# Design review: a nanobody against a MaoC-like domain

The site posed a problem of shape and polarity: its strands and neighbouring loops offered mostly polar and charged side chains, with little hydrophobic surface. A binder had to pack against what was there while satisfying the polar groups it covered. The target was a MaoC-like domain-containing protein from unclassified Candidatus Melainabacteria. All structures and binding effects here were computed, not measured, and may be mistaken.

Target sequence: MAYKINQEITPFQIEVDKYRPCYYAGASGDFNPIHIDNDFAKAVGLGGVILHGLCTMAYVYRAVMNNKDPEKLKKIKARFKGMVRPNDKLTVSGKVTAIENNLATIDLLATNQKNEHIITNACAAIEI

Starting nanobody: EVQLVESGGGLVQAGGSLRLSCVASGITLHRYGTAWYRQPPGNERDWVATIRFDTTYYADSVKGRFTVSRDNAKNTLYLQMNSLEPEDTATYYCWDAYNRIWGQGTLVTVSS

Folding the sequences together gives this model.
Amino acid sequence: MAYKINQEITPFQIEVDKYRPCYYAGASGDFNPIHIDNDFAKAVGLGGVILHGLCTMAYVYRAVMNNKDPEKLKKIKARFKGMVRPNDKLTVSGKVTAIENNLATIDLLATNQKNEHIITNACAAIEI
Amino acid sequence: EVQLVESGGGLVQAGGSLRLSCVASGITLHRYGTAWYRQPPGNERDWVATIRFDTTYYADSVKGRFTVSRDNAKNTLYLQMNSLEPEDTATYYCWDAYNRIWGQGTLVTVSS
Repeated sequence: MAYKINQEITPFQIEVDKYRPCYYAGASGDFNPIHIDNDFAKAVGLGGVILHGLCTMAYVYRAVMNNKDPEKLKKIKARFKGMVRPNDKLTVSGKVTAIENNLATIDLLATNQKNEHIITNACAAIEI
Repeated sequence: EVQLVESGGGLVQAGGSLRLSCVASGITLHRYGTAWYRQPPGNERDWVATIRFDTTYYADSVKGRFTVSRDNAKNTLYLQMNSLEPEDTATYYCWDAYNRIWGQGTLVTVSS
């Protein structure tokens, strides 16, 4: 599929399973109690367990790649801005902002069901 | 120029209804989602409702009383507010996360 400036990527939508933080903790080995212990997460001011940032990054990666050749992804970055919680409904979207030297640069955003940003300074570069 | 302009606010008695509109200009309201927020006097903005494609999400405090909708032909987001309570008194804003812009707000006052 050809890239054009201002072209939007196909939005990637996912509901964060209630138990996703638990599953991801097991798979990643990251057992920080903010991801698994509701009482602990409340005690430190988070209001409850939150999803691992790297799991959120995996959703961003999936949105960008969307069945494309993985070797064509040359750069992907994001800063985590907002917390992701069990049962959140996320959408990852993006727009092509530049095409240079056979690279398309895509500005990315991810929002929850409240339309709040959960990442910032997010972009990808894909070889065309 | 890109902007969101809300209208339809005003004074209403408890139990009454209002319909708010948010008209976008310079952009098309995106299918990724737009949302209504409200700011009660002296308080922070609170999320009210989101419409994303054809799916709607509501804050618990308004569920069953408020309905968000979108008219793509008019490039307009709506919020139908029924069974209004004094606690619904606030300035209501629309928010487009894709274009990262807020509207100017429209004041709703619900009197007892």

Numbering runs sequentially along each chain, not by an antibody scheme. Each variant was made from, and compared with, the best design at that point, called the parent.

## CDR1 and its neighbours

T34->R, in CDR1, left predicted affinity essentially unchanged. Threonine only grazed the target's N115, and the longer, charged arginine did no more. The starting design remained the parent.

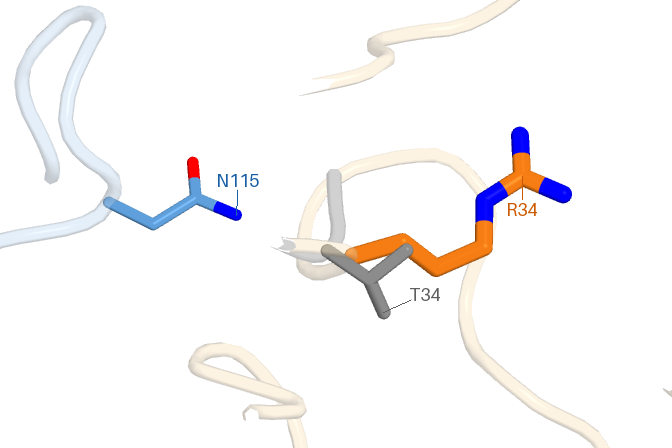
T34->R beside target N115, with the old side chain gray, the new one orange and target residues blue. Throughout, dashed lines are the polar contacts of just the one model drawn; some don't hold up in repeat predictions, and the text doesn't count them.

T28->S and Y32->F, made together in CDR1, gave higher predicted affinity, and both were carried forward. Neither residue at position 28 held a steady contact. Phenylalanine lay against target E8, P11 and S93 just as tyrosine had, suggesting that the hydroxyl was dispensable. The contacts did not explain the gain, and neither change could be credited alone.

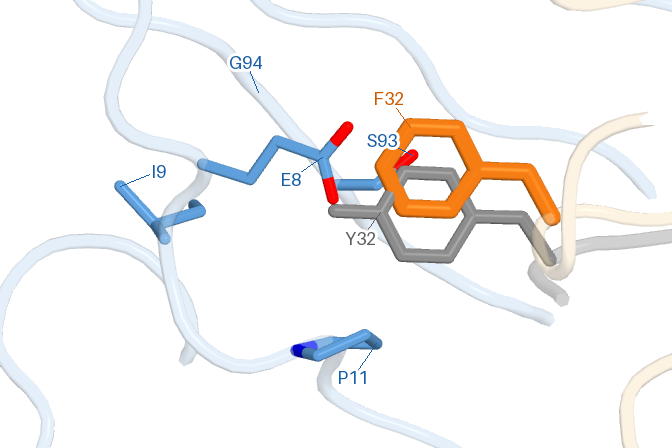
Y32->F with target E8, I9, P11, S93 and G94.

On this parent, T34->R was inferior by the score and was dropped. Position 34 still only brushed target N115, but the binder's H30 lost a hydrogen bond to target E8, so the cost may have been indirect.

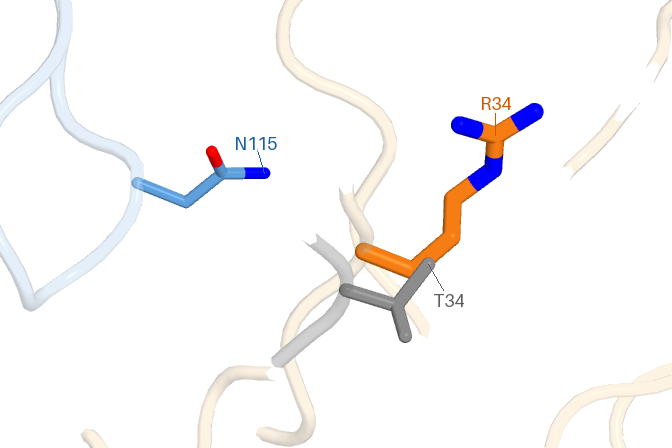
T34->R next to target N115.

Pairing R31->P in CDR1 with F53->A in CDR2 made predicted affinity much lower. Proline gave up arginine's salt bridge to target E8, and alanine lost the ring's packing on target P11. The binder's F32 also came away from target E8 and S93. A few new contacts elsewhere apparently could not compensate, though the loss could not be divided between the two changes.

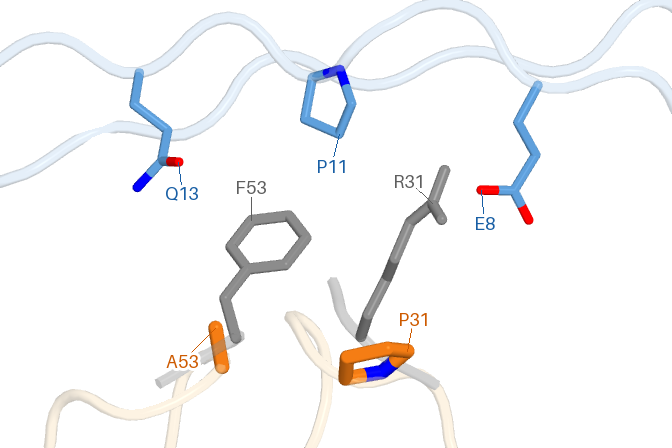
R31->P and F53->A with target E8, P11 and Q13.

## CDR2 and CDR3 on the strands

With R52->H in CDR2, predicted affinity was far lower. Arginine had packed on target T91, hydrogen-bonded to it, and reached the backbone of target K89 and N112. Histidine bonded to T91 and N115 but lost the packing and backbone bonds, perhaps because its rigid ring fitted poorly. The bond from binder H30 to target E8 also disappeared.

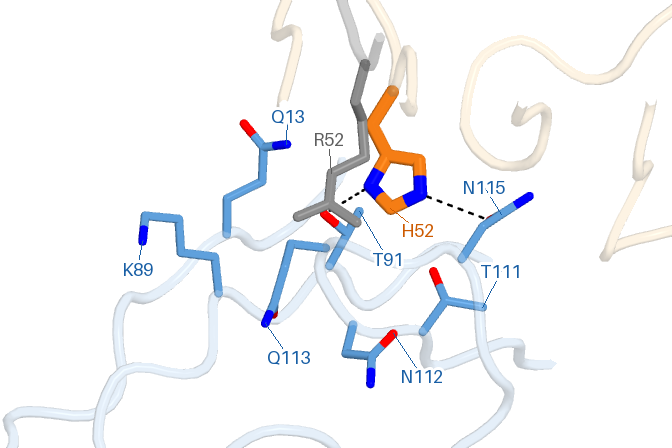
R52->H among target Q13, K89, T91, T111, N112, Q113 and N115.

The CDR3 change Y98->N was greatly inferior by the score. Tyrosine had rested on target K95 and L109, whose aliphatic carbons suit an aromatic ring. With the small, polar asparagine the complex could not be modelled reliably, suggesting that this packing helped anchor the binder.

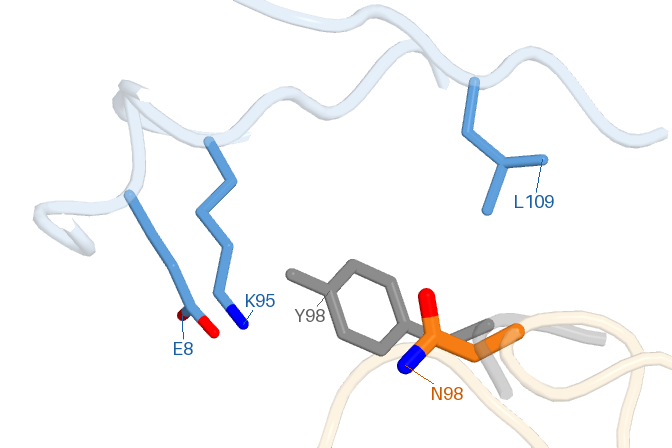
Y98->N near target E8, K95 and L109.

## Along CDR1

L29->H, in CDR1, was superior by the score and became the parent. Neither side chain made lasting contact with the target. Elsewhere, binder F32 gained packing on target K95 and binder R52 a hydrogen bond to target N115, while binder H30 lost its bond to target E8. A shift in how the loop sat was a plausible cause.

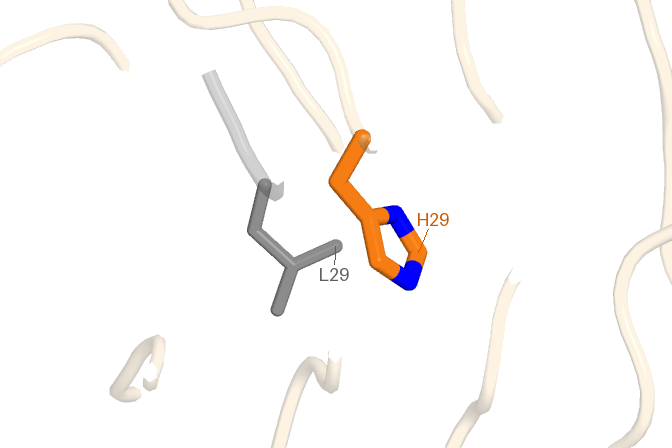
L29->H, with no target residue close enough to be drawn.

Predicted affinity was much lower when G33->S in CDR1 was combined with Y98->N in CDR3, and no dependable binding arrangement emerged. Glycine's backbone had hydrogen-bonded to target N115, while tyrosine had bonded to target D107 and covered L109. Since Y98->N alone had already had such an effect, the serine could not be judged.

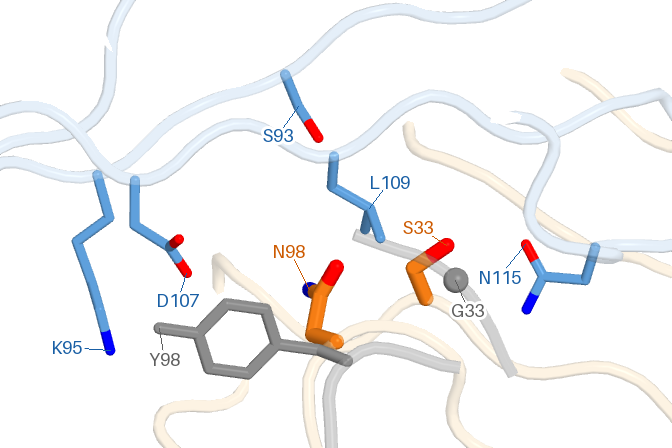
G33->S and Y98->N with target S93, K95, D107, L109 and N115.

F32->V, also in CDR1, was far inferior by the score. Phenylalanine had spread across target E8, S93, G94, K95 and L109, whereas valine scarcely reached S93. Hydrophobicity alone was evidently insufficient, and the position seemed to need a broad, flat ring.

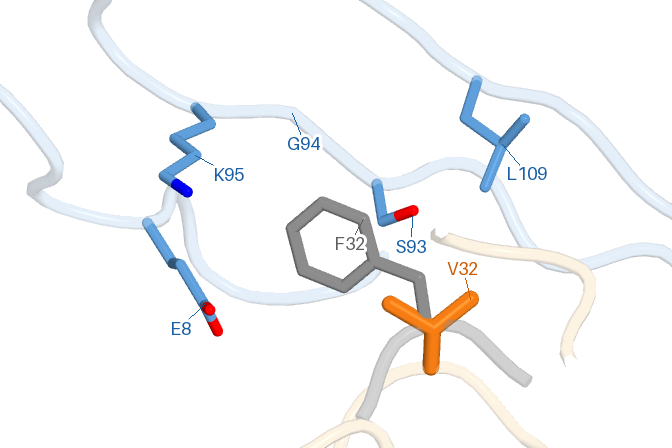
F32->V over target E8, S93, G94, K95 and L109.

## Around target T91 and H117

R100->H in CDR3 brought a much lower predicted affinity. Arginine had both packed against and hydrogen-bonded to target H117. The shorter histidine may have been unable to do the same, but the resulting model was too uncertain to show this.

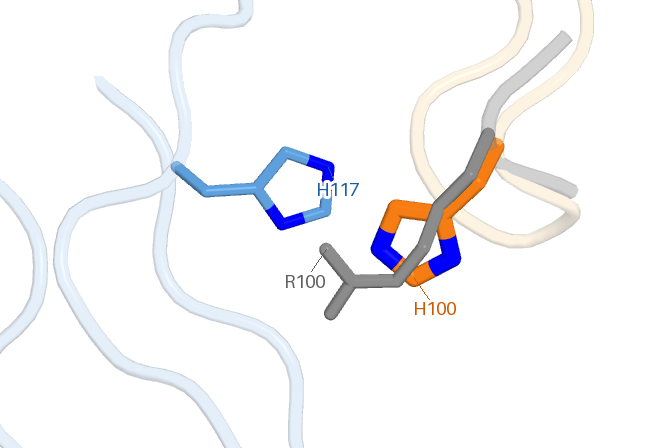
R100->H beside target H117.

Predicted affinity was higher with R52->N in CDR2, and the change was kept. Asparagine retained the hydrogen bonds to target T91 and N115 and the packing on T91, giving up bonds to T111 and the N112 backbone. Histidine had made the same two bonds without that packing, so a snug polar fit on T91 seemed to matter more than length or charge. Contacts around target N115 also rearranged, and CDR1 gained others with target E8 and K95, which may have contributed.

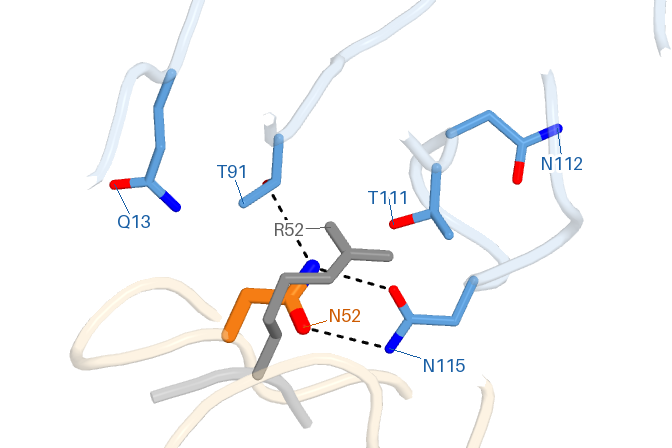
R52->N with target Q13, T91, T111, N112 and N115.

R100->L in CDR3 proved inferior by the score. Leucine packed on target H117 as arginine did in this parent, but binder W95 lost its packing on H117 and binder R31 its packing on target E8. Together with the histidine result, this suggested that arginine's length or polar tip helped organise this edge.

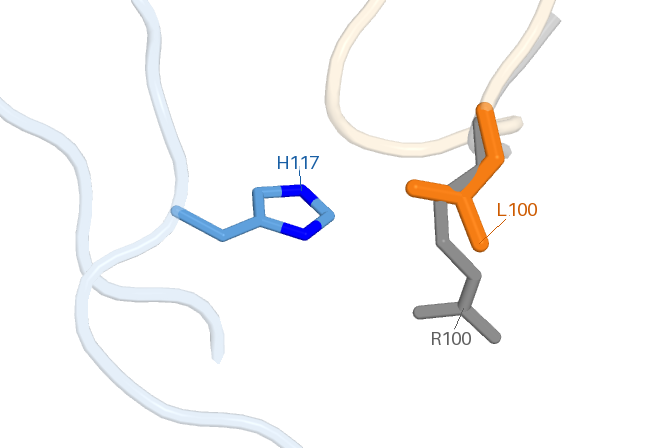
R100->L at target H117.

## The N115 loop and the rim

Applied to the parent carrying H29 and N52, the CDR1 change T34->R gave higher predicted affinity and was retained. Position 34 lost its backbone hydrogen bond to target N115, but binder G33 regained one, and binder A35 and T50 packed on N115 again. Some packing on target E8, K95 and Q113 was lost. Arginine itself hardly met the target in any of its three settings, so its effect was probably indirect and dependent on the surrounding sequence.

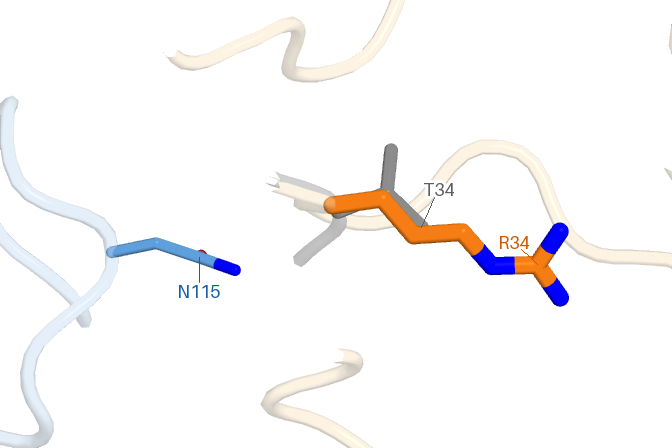
T34->R alongside target N115.

F53->M in CDR2 with W95->E in CDR3 was about level by the score and was not adopted. Methionine kept the packing on target P11 but not S93. Glutamate hydrogen-bonded to target N115, replacing tryptophan's bond to that residue's backbone and its packing on N115 and H117. The pair was tolerated, though opposing effects could have cancelled.

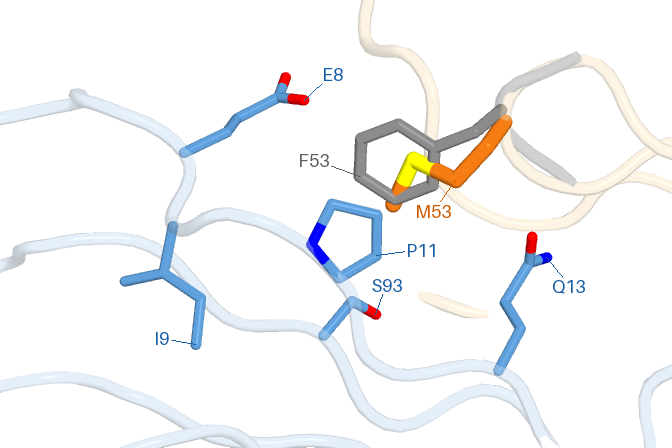
F53->M near target E8, I9, P11, Q13 and S93.

S28->W in CDR1 made no real difference to predicted affinity, so the parent stood. Serine had glanced off target K95, and tryptophan leaned on target N6 instead. Extra bulk at this rim position apparently added little.

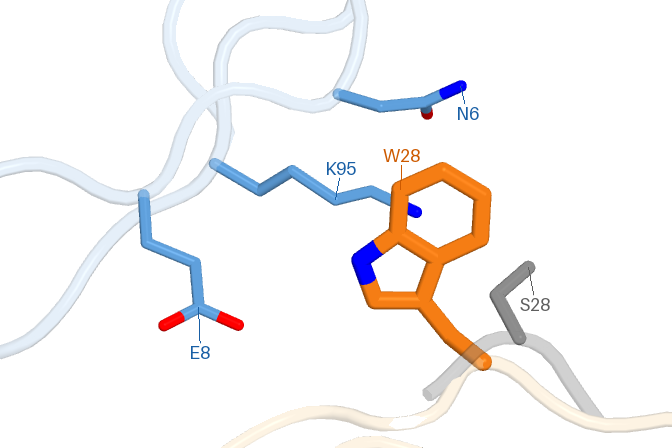
S28->W with target N6, E8 and K95.

For G33->N in CDR1, predicted affinity was lower. Asparagine hydrogen-bonded to target S93 and packed on L109, but glycine's backbone bond to target N115 was lost. Binder F32 also left target K95 and L109, and binder A35 left N115. Despite gains elsewhere, the added side chain probably crowded its neighbours out of better positions.

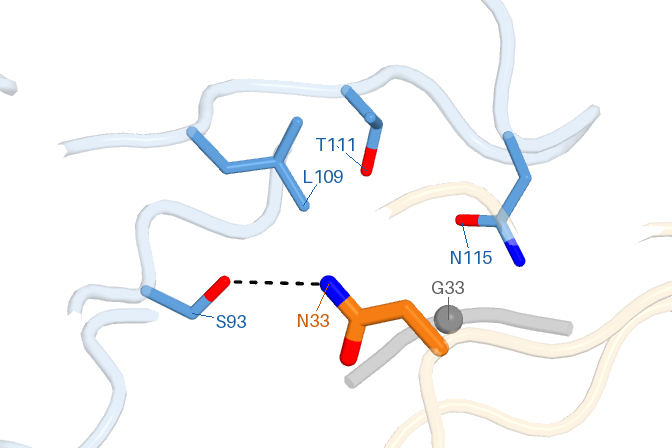
G33->N among target S93, L109, T111 and N115.

## The interface as a whole

The best design carried T28->S, L29->H, Y32->F, T34->R and R52->N. Its predicted affinity was much higher than that of the start, and its interface was modelled with confidence.

Best design: EVQLVESGGGLVQAGGSLRLSCVASGISHHRFGRAWYRQPPGNERDWVATINFDTTYYADSVKGRFTVSRDNAKNTLYLQMNSLEPEDTATYYCWDAYNRIWGQGTLVTVSS

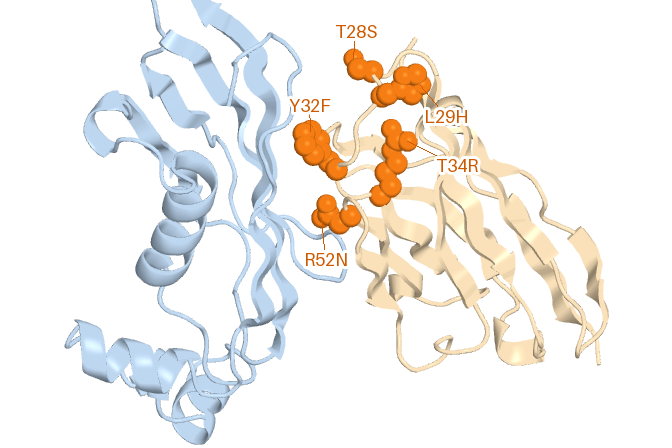
The whole complex, with the target pale blue, the binder pale orange and side chains that differ from the start as orange spheres.

The predictions favored aromatic rings at binder positions 32 and 98, covering the strand surface around target K95 and L109. They favored glycine at 33, with its backbone bonded to target N115, and asparagine at 52, fitted against target T91. Arginine was preferred at 100 beside target H117, despite the like charge of target K81 nearby. Binder R31 paired with target E8 and F53 covered target P11, although neither was tested alone. The binder's Y37, W47, T50 and Y57 held the loop around target Q113 and K114 and were never varied.

The predictions weighed against small side chains at 32 or 98, asparagine at 33, histidine at 52, histidine or leucine at 100, and stripping the contacts at 31 and 53 together. Positions 29 and 34 seemed to act through their neighbours, so changes there are best judged afresh in each parent.